Mutating a nanobody against a bacterial nuclear transport factor 2 family protein

A tryptophan on a helix marks the site, with a methionine, a leucine and a second tryptophan nearby and an aspartate and a proline on surrounding loops. The target is a bacterial nuclear transport factor 2 family protein, and the binder is a nanobody. All structures and binding outcomes here come from computation, not measurement.

Target sequence: MNSIRETAEQFFDACETGKGWAVCRQYCRPDATFSAQADALAAVTTVEGYTEWMKGMFTPAPDASYEIRSFAVDEQRGNVIGFAIFRGTHTGPGGPVPPTGKRVEADYVYIMDFEGGKIRHLTKVWNDAFSLKQLGWM

Starting nanobody: EVKLVESGGGLVQPGGSLRLSCAASGSTFGLFLMGWYRQTPGKQRDLVADITVSGRTNYGDSVKGRFTISRDNTKNTVYLQMNSLKPEDTAVYYCYGADGFFDLYWGQGTQVTVSS

Backbone model:
């Protein structure tokens, strides 16, 4: 039996290493919802869609990795917050242009709201414009 | 399948104006980024302008202050208002868009000619 912290850590790793919904679904309610203010994610409304979006990033950036900077449980609100840095280089096929060879270093936050020991909603806070400019995609 | 259809190109005198339109169809995720590139014979395509779904814009240096991009998200249509046109603006203008998975889509192009 996992605490919400342990479940959140496992989800975070599975999602950010591109395992997709096939793996990530075990940590989530089936209808878990997603939101972000980033324009690049405006059409993504489910955690399933978001995990598949993240999986897709490993084609243009096969060296992608993440580094946790803070990971904390809000006991009163029943959520877990992870602040991390995503790094990668556009060396693979995919993306809106041929490989640019440019690096991304993206600050981001997940807020994972829990219900019944499973993720019910994921909010991502991310400055997409800054990151896409780093990659040469904008 | 996403399709982009441009309209509004043509012949115009120096100092004149044109308005280009590009309508997107077939996208279920929508295009978070839409815009325009242009190409003159023998040269690479150059960014003219683009705009995100929330309205953040980017302009090529040679068109800043003269061109205005806008979009209507309910119609999946982007517009380019081109004012103070110069002969050097003569080119084929290509509508483009990017979906949330960063796949690119291009229109067929529309000719803009600025000449006396």
């Amino acid at each position: 039996m996992n605490s919400i912290r342990e479940t959140a850590e496992q989800f975070f790793d599975a999602c950010e290493t591109g395992k997709g919904w096939a793996v990530c679904r075990q940590y989530c309610r089936p209808d878990a919802t997603f939101s972000a203010q980033a324009d690049a994610l405006a059409a993504v409304t489910t955690v399933e869609g978001y995990t598949e979006w993240m999986k897709g990033m490993f084609t243009p950036a096969p060296d992608a990795s993440y580094e946790i900077r803070s990971f904390a449980v809000d006991e009163q609100r029943g959520n877990v917050i992870g602040f991390a840095i995503f790094r990668g280089t556009h060396t693979g096929p995919g993306g809106p242009v041929p490989p640019t060879g440019k690096r991304v270093e993206a600050d981001y936050v997940y807020i994972m709201d829990f219900e019944g020991g499973k993720i019910r909603h994921l909010t991502k806070v991310w400055n997409d414009a800054f990151s896409l400019k780093q990659l040469g995609w904008m | 399948e996403v399709k982009l259809v441009e309209s509004g190109g043509g012949l115009v005198q120096p100092g004149g104006s044109l308005r280009l339109s590009c309508a997107a169809s077939g996208s279920t995720f929508g295009l978070f980024l839409m815009g325009w590139y242009r190409q003159t014979p023998g040269k690479q395509r150059d960014l003219v302008a683009d705009i995100t779904v929330s309205g953040r814009t980017n302009y090529g240096d040679s068109v800043k202050g003269r061109f205005t991009i806008s979009r209507d998200n309910t119609k999946n249509t982007v517009y380019l208002q081109m004012n103070s046109l110069k002969p050097e603006d003569t080119a084929v203008y290509y509508c483009y868009g990017a979906d949330g998975f960063f796949d690119l889509y291009w229109g067929q192009g529309t000719q803009v000619t600025v000449s006396s």

Numbering runs sequentially along each chain and follows no antibody scheme. At the start, Phe32 in the binder's CDR1 lies against target Asp39, Ala40 and Leu132. In CDR2, Thr52 and Ser54 hydrogen-bond to target Asp39, and Arg56 forms salt bridges with it and Asp128. In CDR3, Gly100, Phe101 and Phe102 meet target Trp53. Every mutation is in the binder, and each variant is compared with the parent sequence, the best design up to that point.

With Phe101Lys+Leu104Val, the modelled complex seems more tightly bound. Phe101 rests on target Trp53, whereas the lysine finds no lasting partner, and valine keeps the leucine's contact with target Pro96. These contacts do not explain the gain, and neither mutation can be credited alone. Both enter the parent sequence.

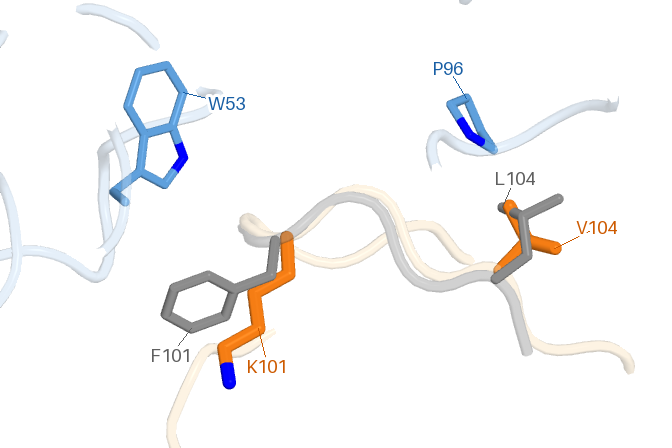
Phe101Lys+Leu104Val near target Trp53 and Pro96, with old side chains in gray, new ones in orange and target residues in blue. Here and below, any dashes link polar atoms that lie close in one sampled model; a bond that most other predictions lack is treated as absent in the text.

Phe32Thr makes the binder's predicted hold much looser. The phenyl ring spans target Asp39, Ala40 and Leu132, while with threonine the nanobody has no reliable placement. A short, polar side chain probably cannot cover that surface.

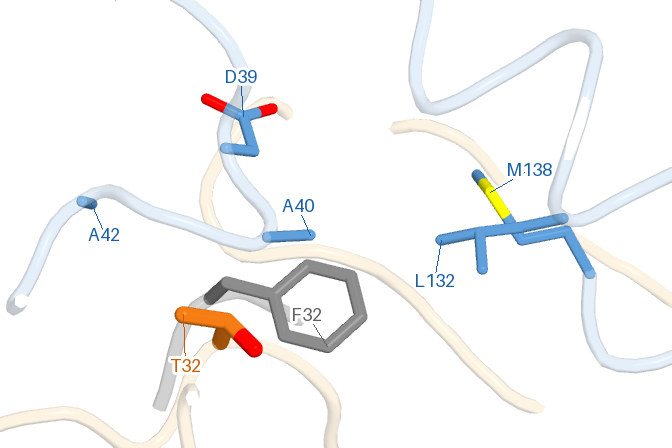
Phe32Thr beside target Asp39, Ala40 and Leu132.

Phe32Leu is a large predicted loss for binding. The ring's contacts with target Asp39, Ala40 and Leu132 give way to an uncertain binding mode. Since leucine is also nonpolar, hydrophobicity alone seems insufficient here.

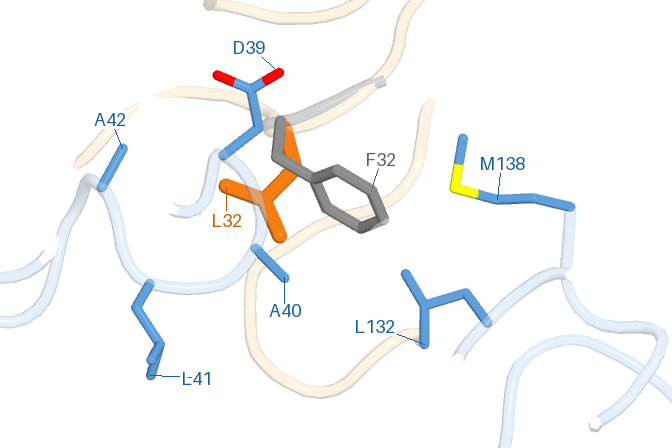
Phe32Leu, laid onto the earlier design's pose, near target Asp39, Ala40 and Leu132.

With Tyr96Phe+Phe102Trp, the computed complex seems far more loosely bound. Binder Tyr96 only grazes target Pro96, and its replacement makes no consistent contact. Phe102 sits in a pocket of target Ala40, Trp53, Met57, Gly95, Pro96, Leu132 and Trp137. Tryptophan loses Ala40, Gly95 and Pro96, while binder Tyr37 picks up target Val97. The larger ring may shift the binder, though the two mutations' effects cannot be separated.

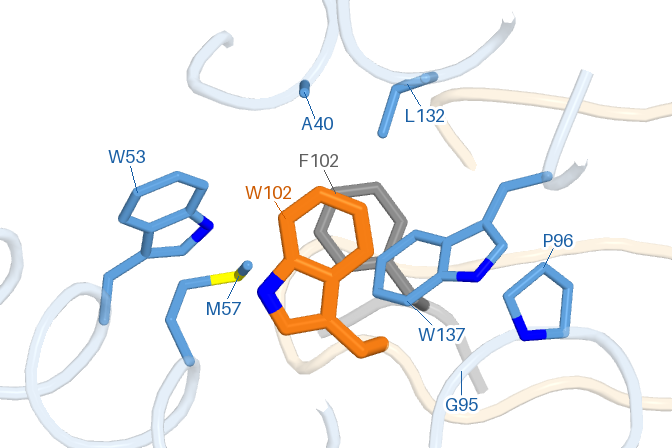
Phe102Trp among target Trp53, Met57, Leu132 and Trp137.

Gly100Leu greatly loosens the expected hold on the target. The glycine backbone hydrogen-bonds to target Trp53, and the variant has no dependable fit. A side chain here may crowd the target or disfavor the loop shape behind that bond.

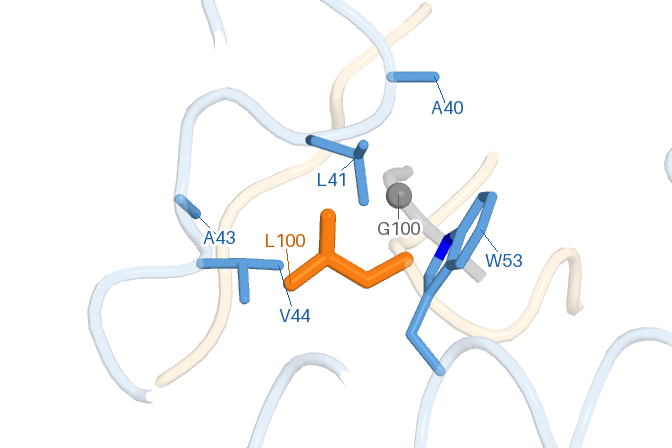
Gly100Leu near target Ala40, Val44 and Trp53.

Phe29Leu+Ser54Pro is a large computed loss for binding. Phe29 brushes target Ala43, and Ser54 bonds to target Asp39 through both backbone and side chain. The variant cannot be placed with confidence. Proline lacks both the amide hydrogen and the hydroxyl, a plausible cause, although Phe29Leu may contribute.

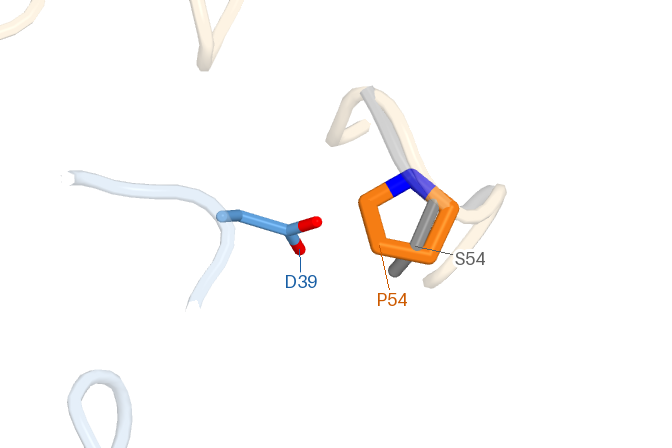
Ser54Pro, laid onto the earlier design's pose, beside target Asp39.

With Ser54Asn+Arg56Leu, the modelled complex seems much more loosely bound. In this parent sequence Arg56 only skims target Ala129, while Ser54 hydrogen-bonds to target Asp39. No clear arrangement emerges for the variant. Disturbing the serine's bonds could account for this, but neither mutation is tested alone.

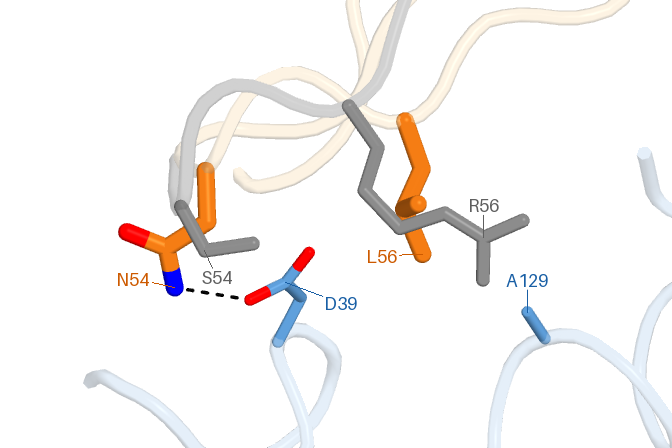
Ser54Asn+Arg56Leu near target Asp39 and Ala129.

Ser54Thr leaves the predicted hold far looser. Threonine retains a hydroxyl that could bond to target Asp39, yet the binder's position becomes uncertain. The added methyl probably does not fit where the loop closes around the carboxylate.

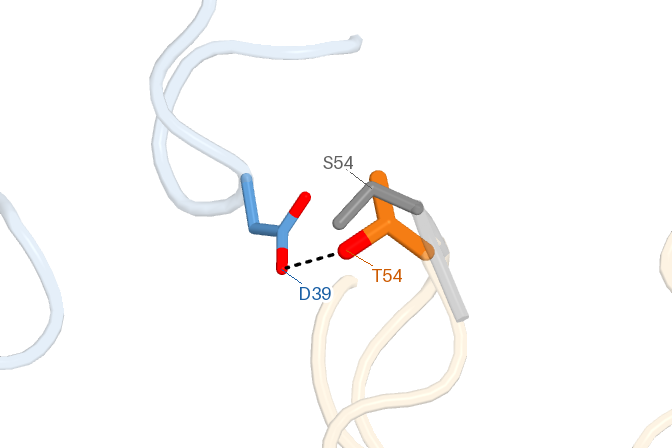
Ser54Thr beside target Asp39.

Phe102Arg is expected to be a large loss for binding. The ring's packing among target Trp53, Met57, Leu132 and Trp137 is replaced by no trustworthy fit. Burying a charge among these nonpolar side chains is likely to be costly.

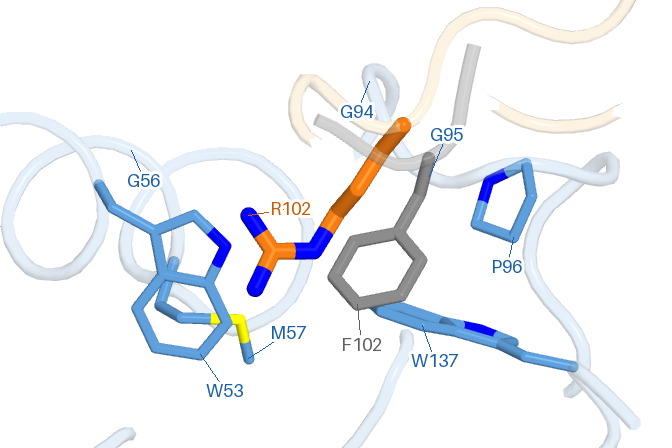
Phe102Arg among target Trp53, Met57, Pro96 and Trp137.

With Phe32Tyr, the computed complex seems more loosely bound. Tyrosine touches the same target residues, Asp39, Ala40 and Leu132, so the contacts do not explain the loss. The retained ring may be why it fares better than threonine or leucine, while its hydroxyl may be poorly accommodated.

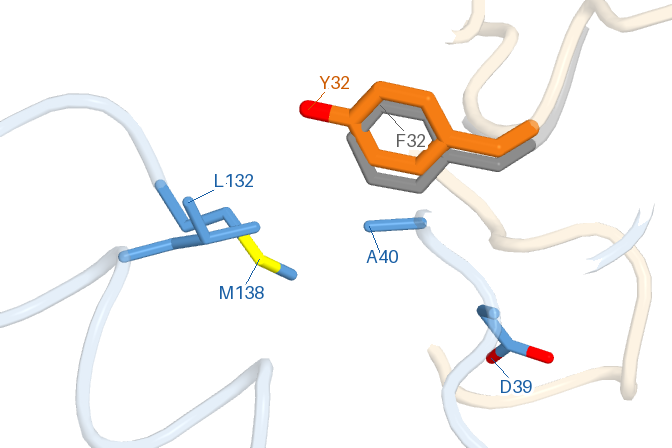
Phe32Tyr beside target Asp39, Ala40, Leu132 and Met138.

Thr52Ile sharply weakens the modelled hold. Threonine both presses against target Asp39 and hydrogen-bonds to it, and with isoleucine the binding mode is unresolved. Both side chains are branched, which points to the lost hydroxyl or the extra bulk as the likely cause.

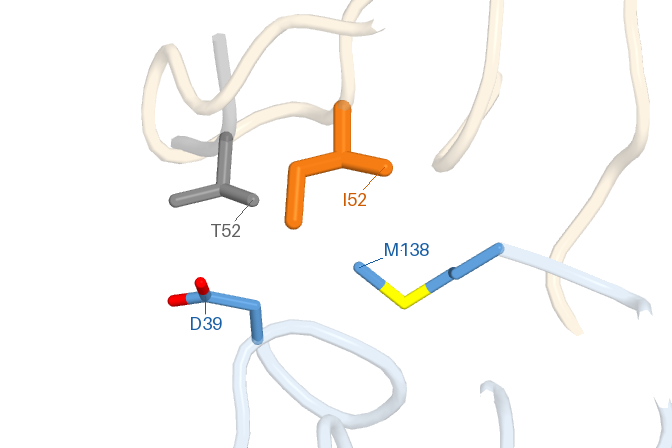
Thr52Ile near target Asp39 and Met138.

Phe32His is a large predicted loss for binding. Where phenylalanine covers target Asp39, Ala40 and Leu132, histidine yields no reliable placement. Its ring is smaller and more polar, suggesting that this position needs size and nonpolar surface as well as flatness.

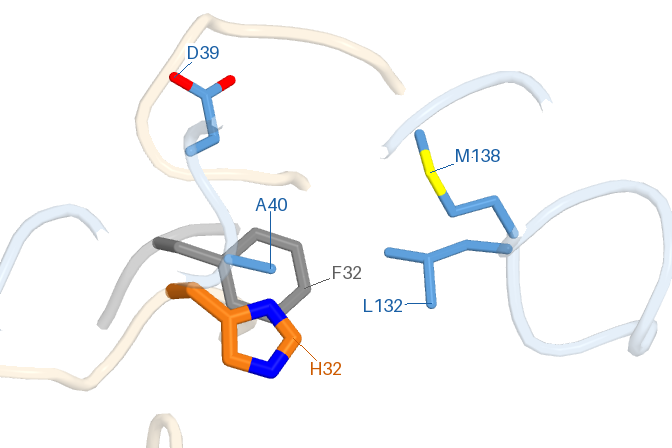
Phe32His beside target Asp39, Ala40 and Leu132.

With Ala98Leu, the modelled complex seems more tightly bound. Alanine at this CDR3 position has no persistent contact, whereas leucine reaches target Pro96, which binder Phe102 stops touching. The longer nonpolar side chain plausibly covers the proline ring better. Ala98Leu joins the parent sequence.

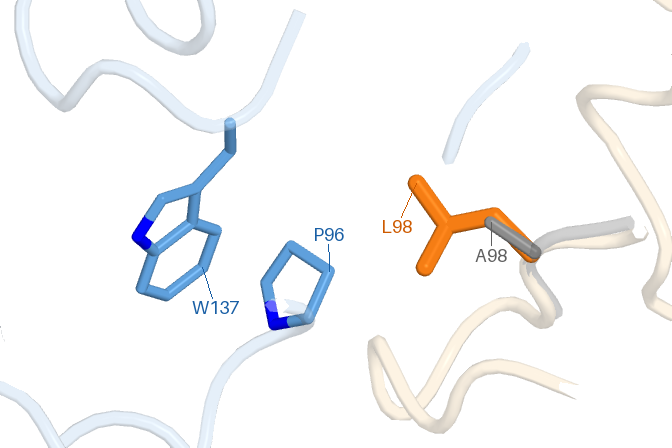
Ala98Leu near target Pro96 and Trp137.

Phe102Ile makes the computed hold much looser. Phenylalanine contacts target Ala40, Trp53, Met57, Leu132 and Trp137, and isoleucine keeps only Trp137. Although hydrophobic, it appears too short to fill the pocket.

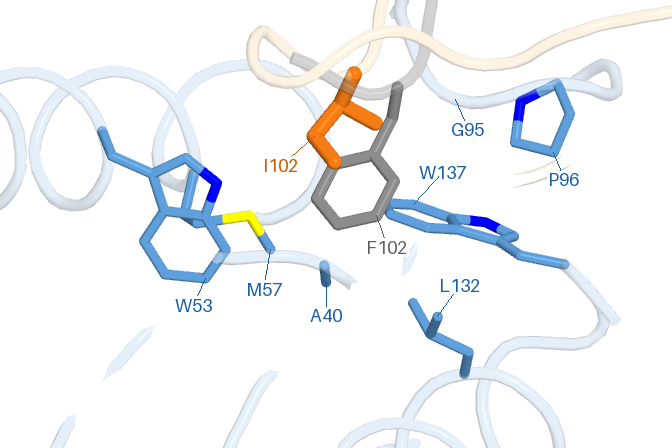
Phe102Ile among target Trp53, Met57, Leu132 and Trp137.

Arg56Tyr is predicted to be roughly binding-neutral. In the current parent sequence, arginine forms salt bridges with target Asp39 and Asp128. Tyrosine instead lies against target Ala129, Lys133 and Met138, and both it and binder Asn58 hydrogen-bond to that lysine. One set of interactions seems to offset the other, and the parent sequence keeps Arg56.

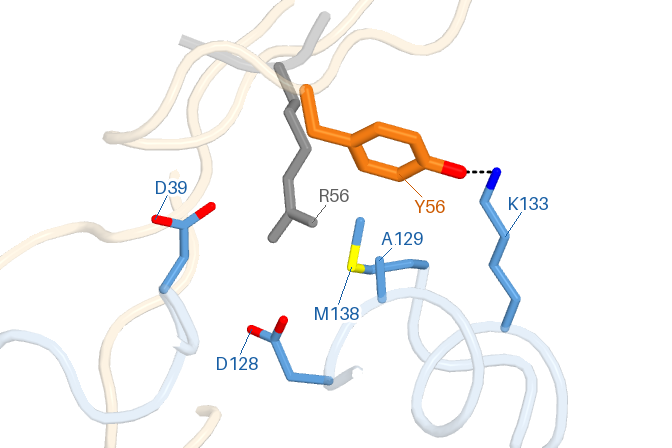
Arg56Tyr near target Asp39, Asp128, Ala129, Lys133 and Met138.

With Leu98Trp, the computed complex seems far more loosely bound. Leucine rests on target Pro96, while tryptophan leaves the binder without a well-defined position. Taken with the alanine result, this suggests a space suited to a medium side chain and too tight for an indole.

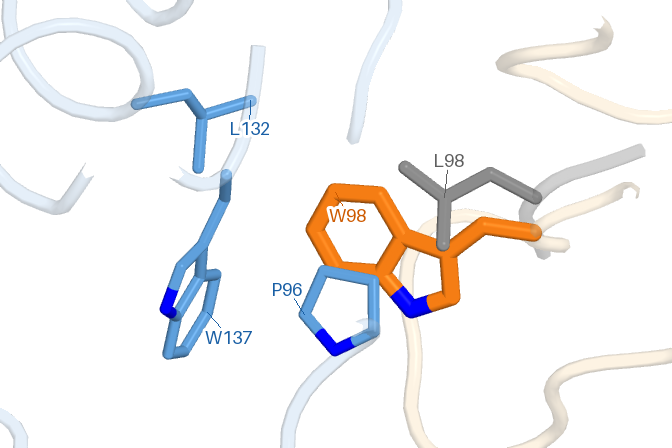
Leu98Trp near target Pro96, Leu132 and Trp137.

Phe102Tyr greatly loosens the predicted hold. Tyrosine still touches target Trp53, Met57 and Trp137, adds Gly56 and hydrogen-bonds to Trp53, but loses Ala40 and Leu132. The hydroxyl probably displaces the ring from one side of the pocket, at a cost the new bond does not repay.

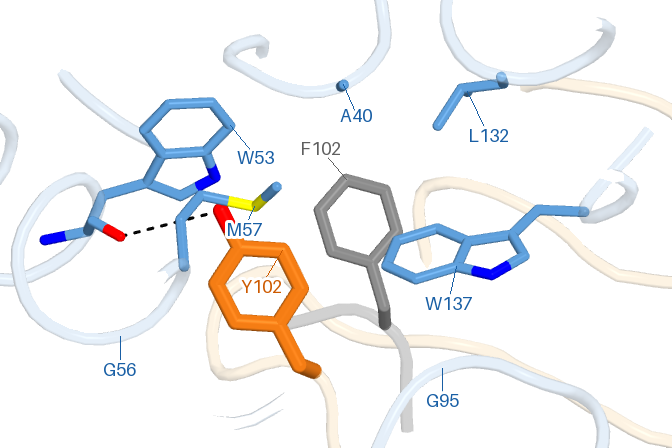
Phe102Tyr among target Ala40, Trp53, Gly56, Met57, Leu132 and Trp137.

Leu31Pro is a computed gain for binding. Neither residue at this CDR1 position stays in contact with the target, and binder Arg56 loses its salt bridges to target Asp39 and Asp128, so the contacts offer no explanation. Proline might stiffen the loop that presents Phe32. The mutation is carried forward.

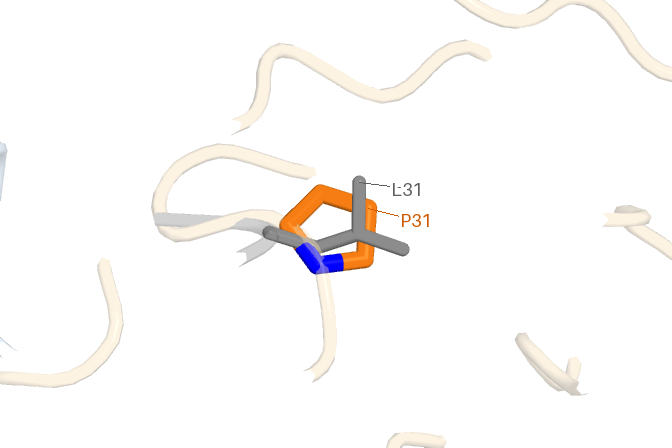
Leu31Pro, with no target residue close enough to be drawn.

The best design overall is Leu31Pro+Ala98Leu+Phe101Lys+Leu104Val. It is predicted to bind far better than the starting nanobody, and its interface is modelled with confidence.

Final nanobody: EVKLVESGGGLVQPGGSLRLSCAASGSTFGPFLMGWYRQTPGKQRDLVADITVSGRTNYGDSVKGRFTISRDNTKNTVYLQMNSLKPEDTAVYYCYGLDGKFDVYWGQGTQVTVSS

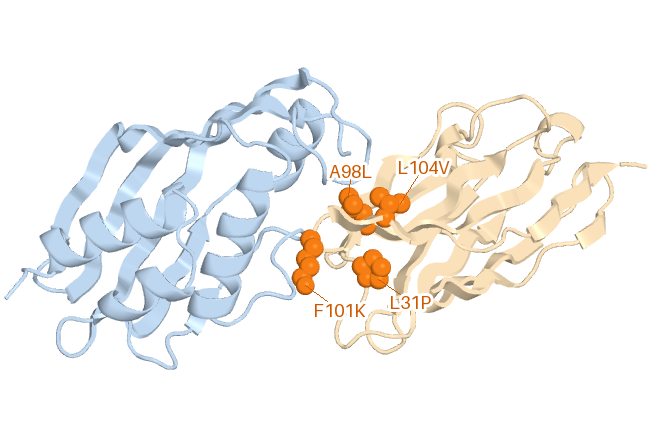
The whole final complex, with the target in pale blue, the binder in pale orange and side chains that differ from the start as orange spheres.

The predictions favor a binder anchored by two phenylalanines. Phe102 fills the pocket lined by target Trp53, Met57, Leu132 and Trp137, where isoleucine, arginine and tyrosine all fare far worse, as does tryptophan in a paired mutation. Phe32 covers target Asp39, Ala40 and Leu132, where tyrosine is a setback and threonine, leucine and histidine are larger ones. Around target Asp39 they favor the small hydroxyl-bearing residues Thr52 and Ser54, with even an extra methyl at position 54 best avoided. Beside target Trp53 they favor Gly100 and its backbone hydrogen bond over a bulky leucine.

The room for change appears to lie around this core. Target Pro96 suits moderately sized aliphatic partners, binder Leu98 and Val104, but not a tryptophan at position 98. Binder position 56 accepts arginine or tyrosine, and its salt bridges seem dispensable, as does the aromatic ring at position 101. The predictions also favor proline at binder position 31, although it makes no lasting contact with the target.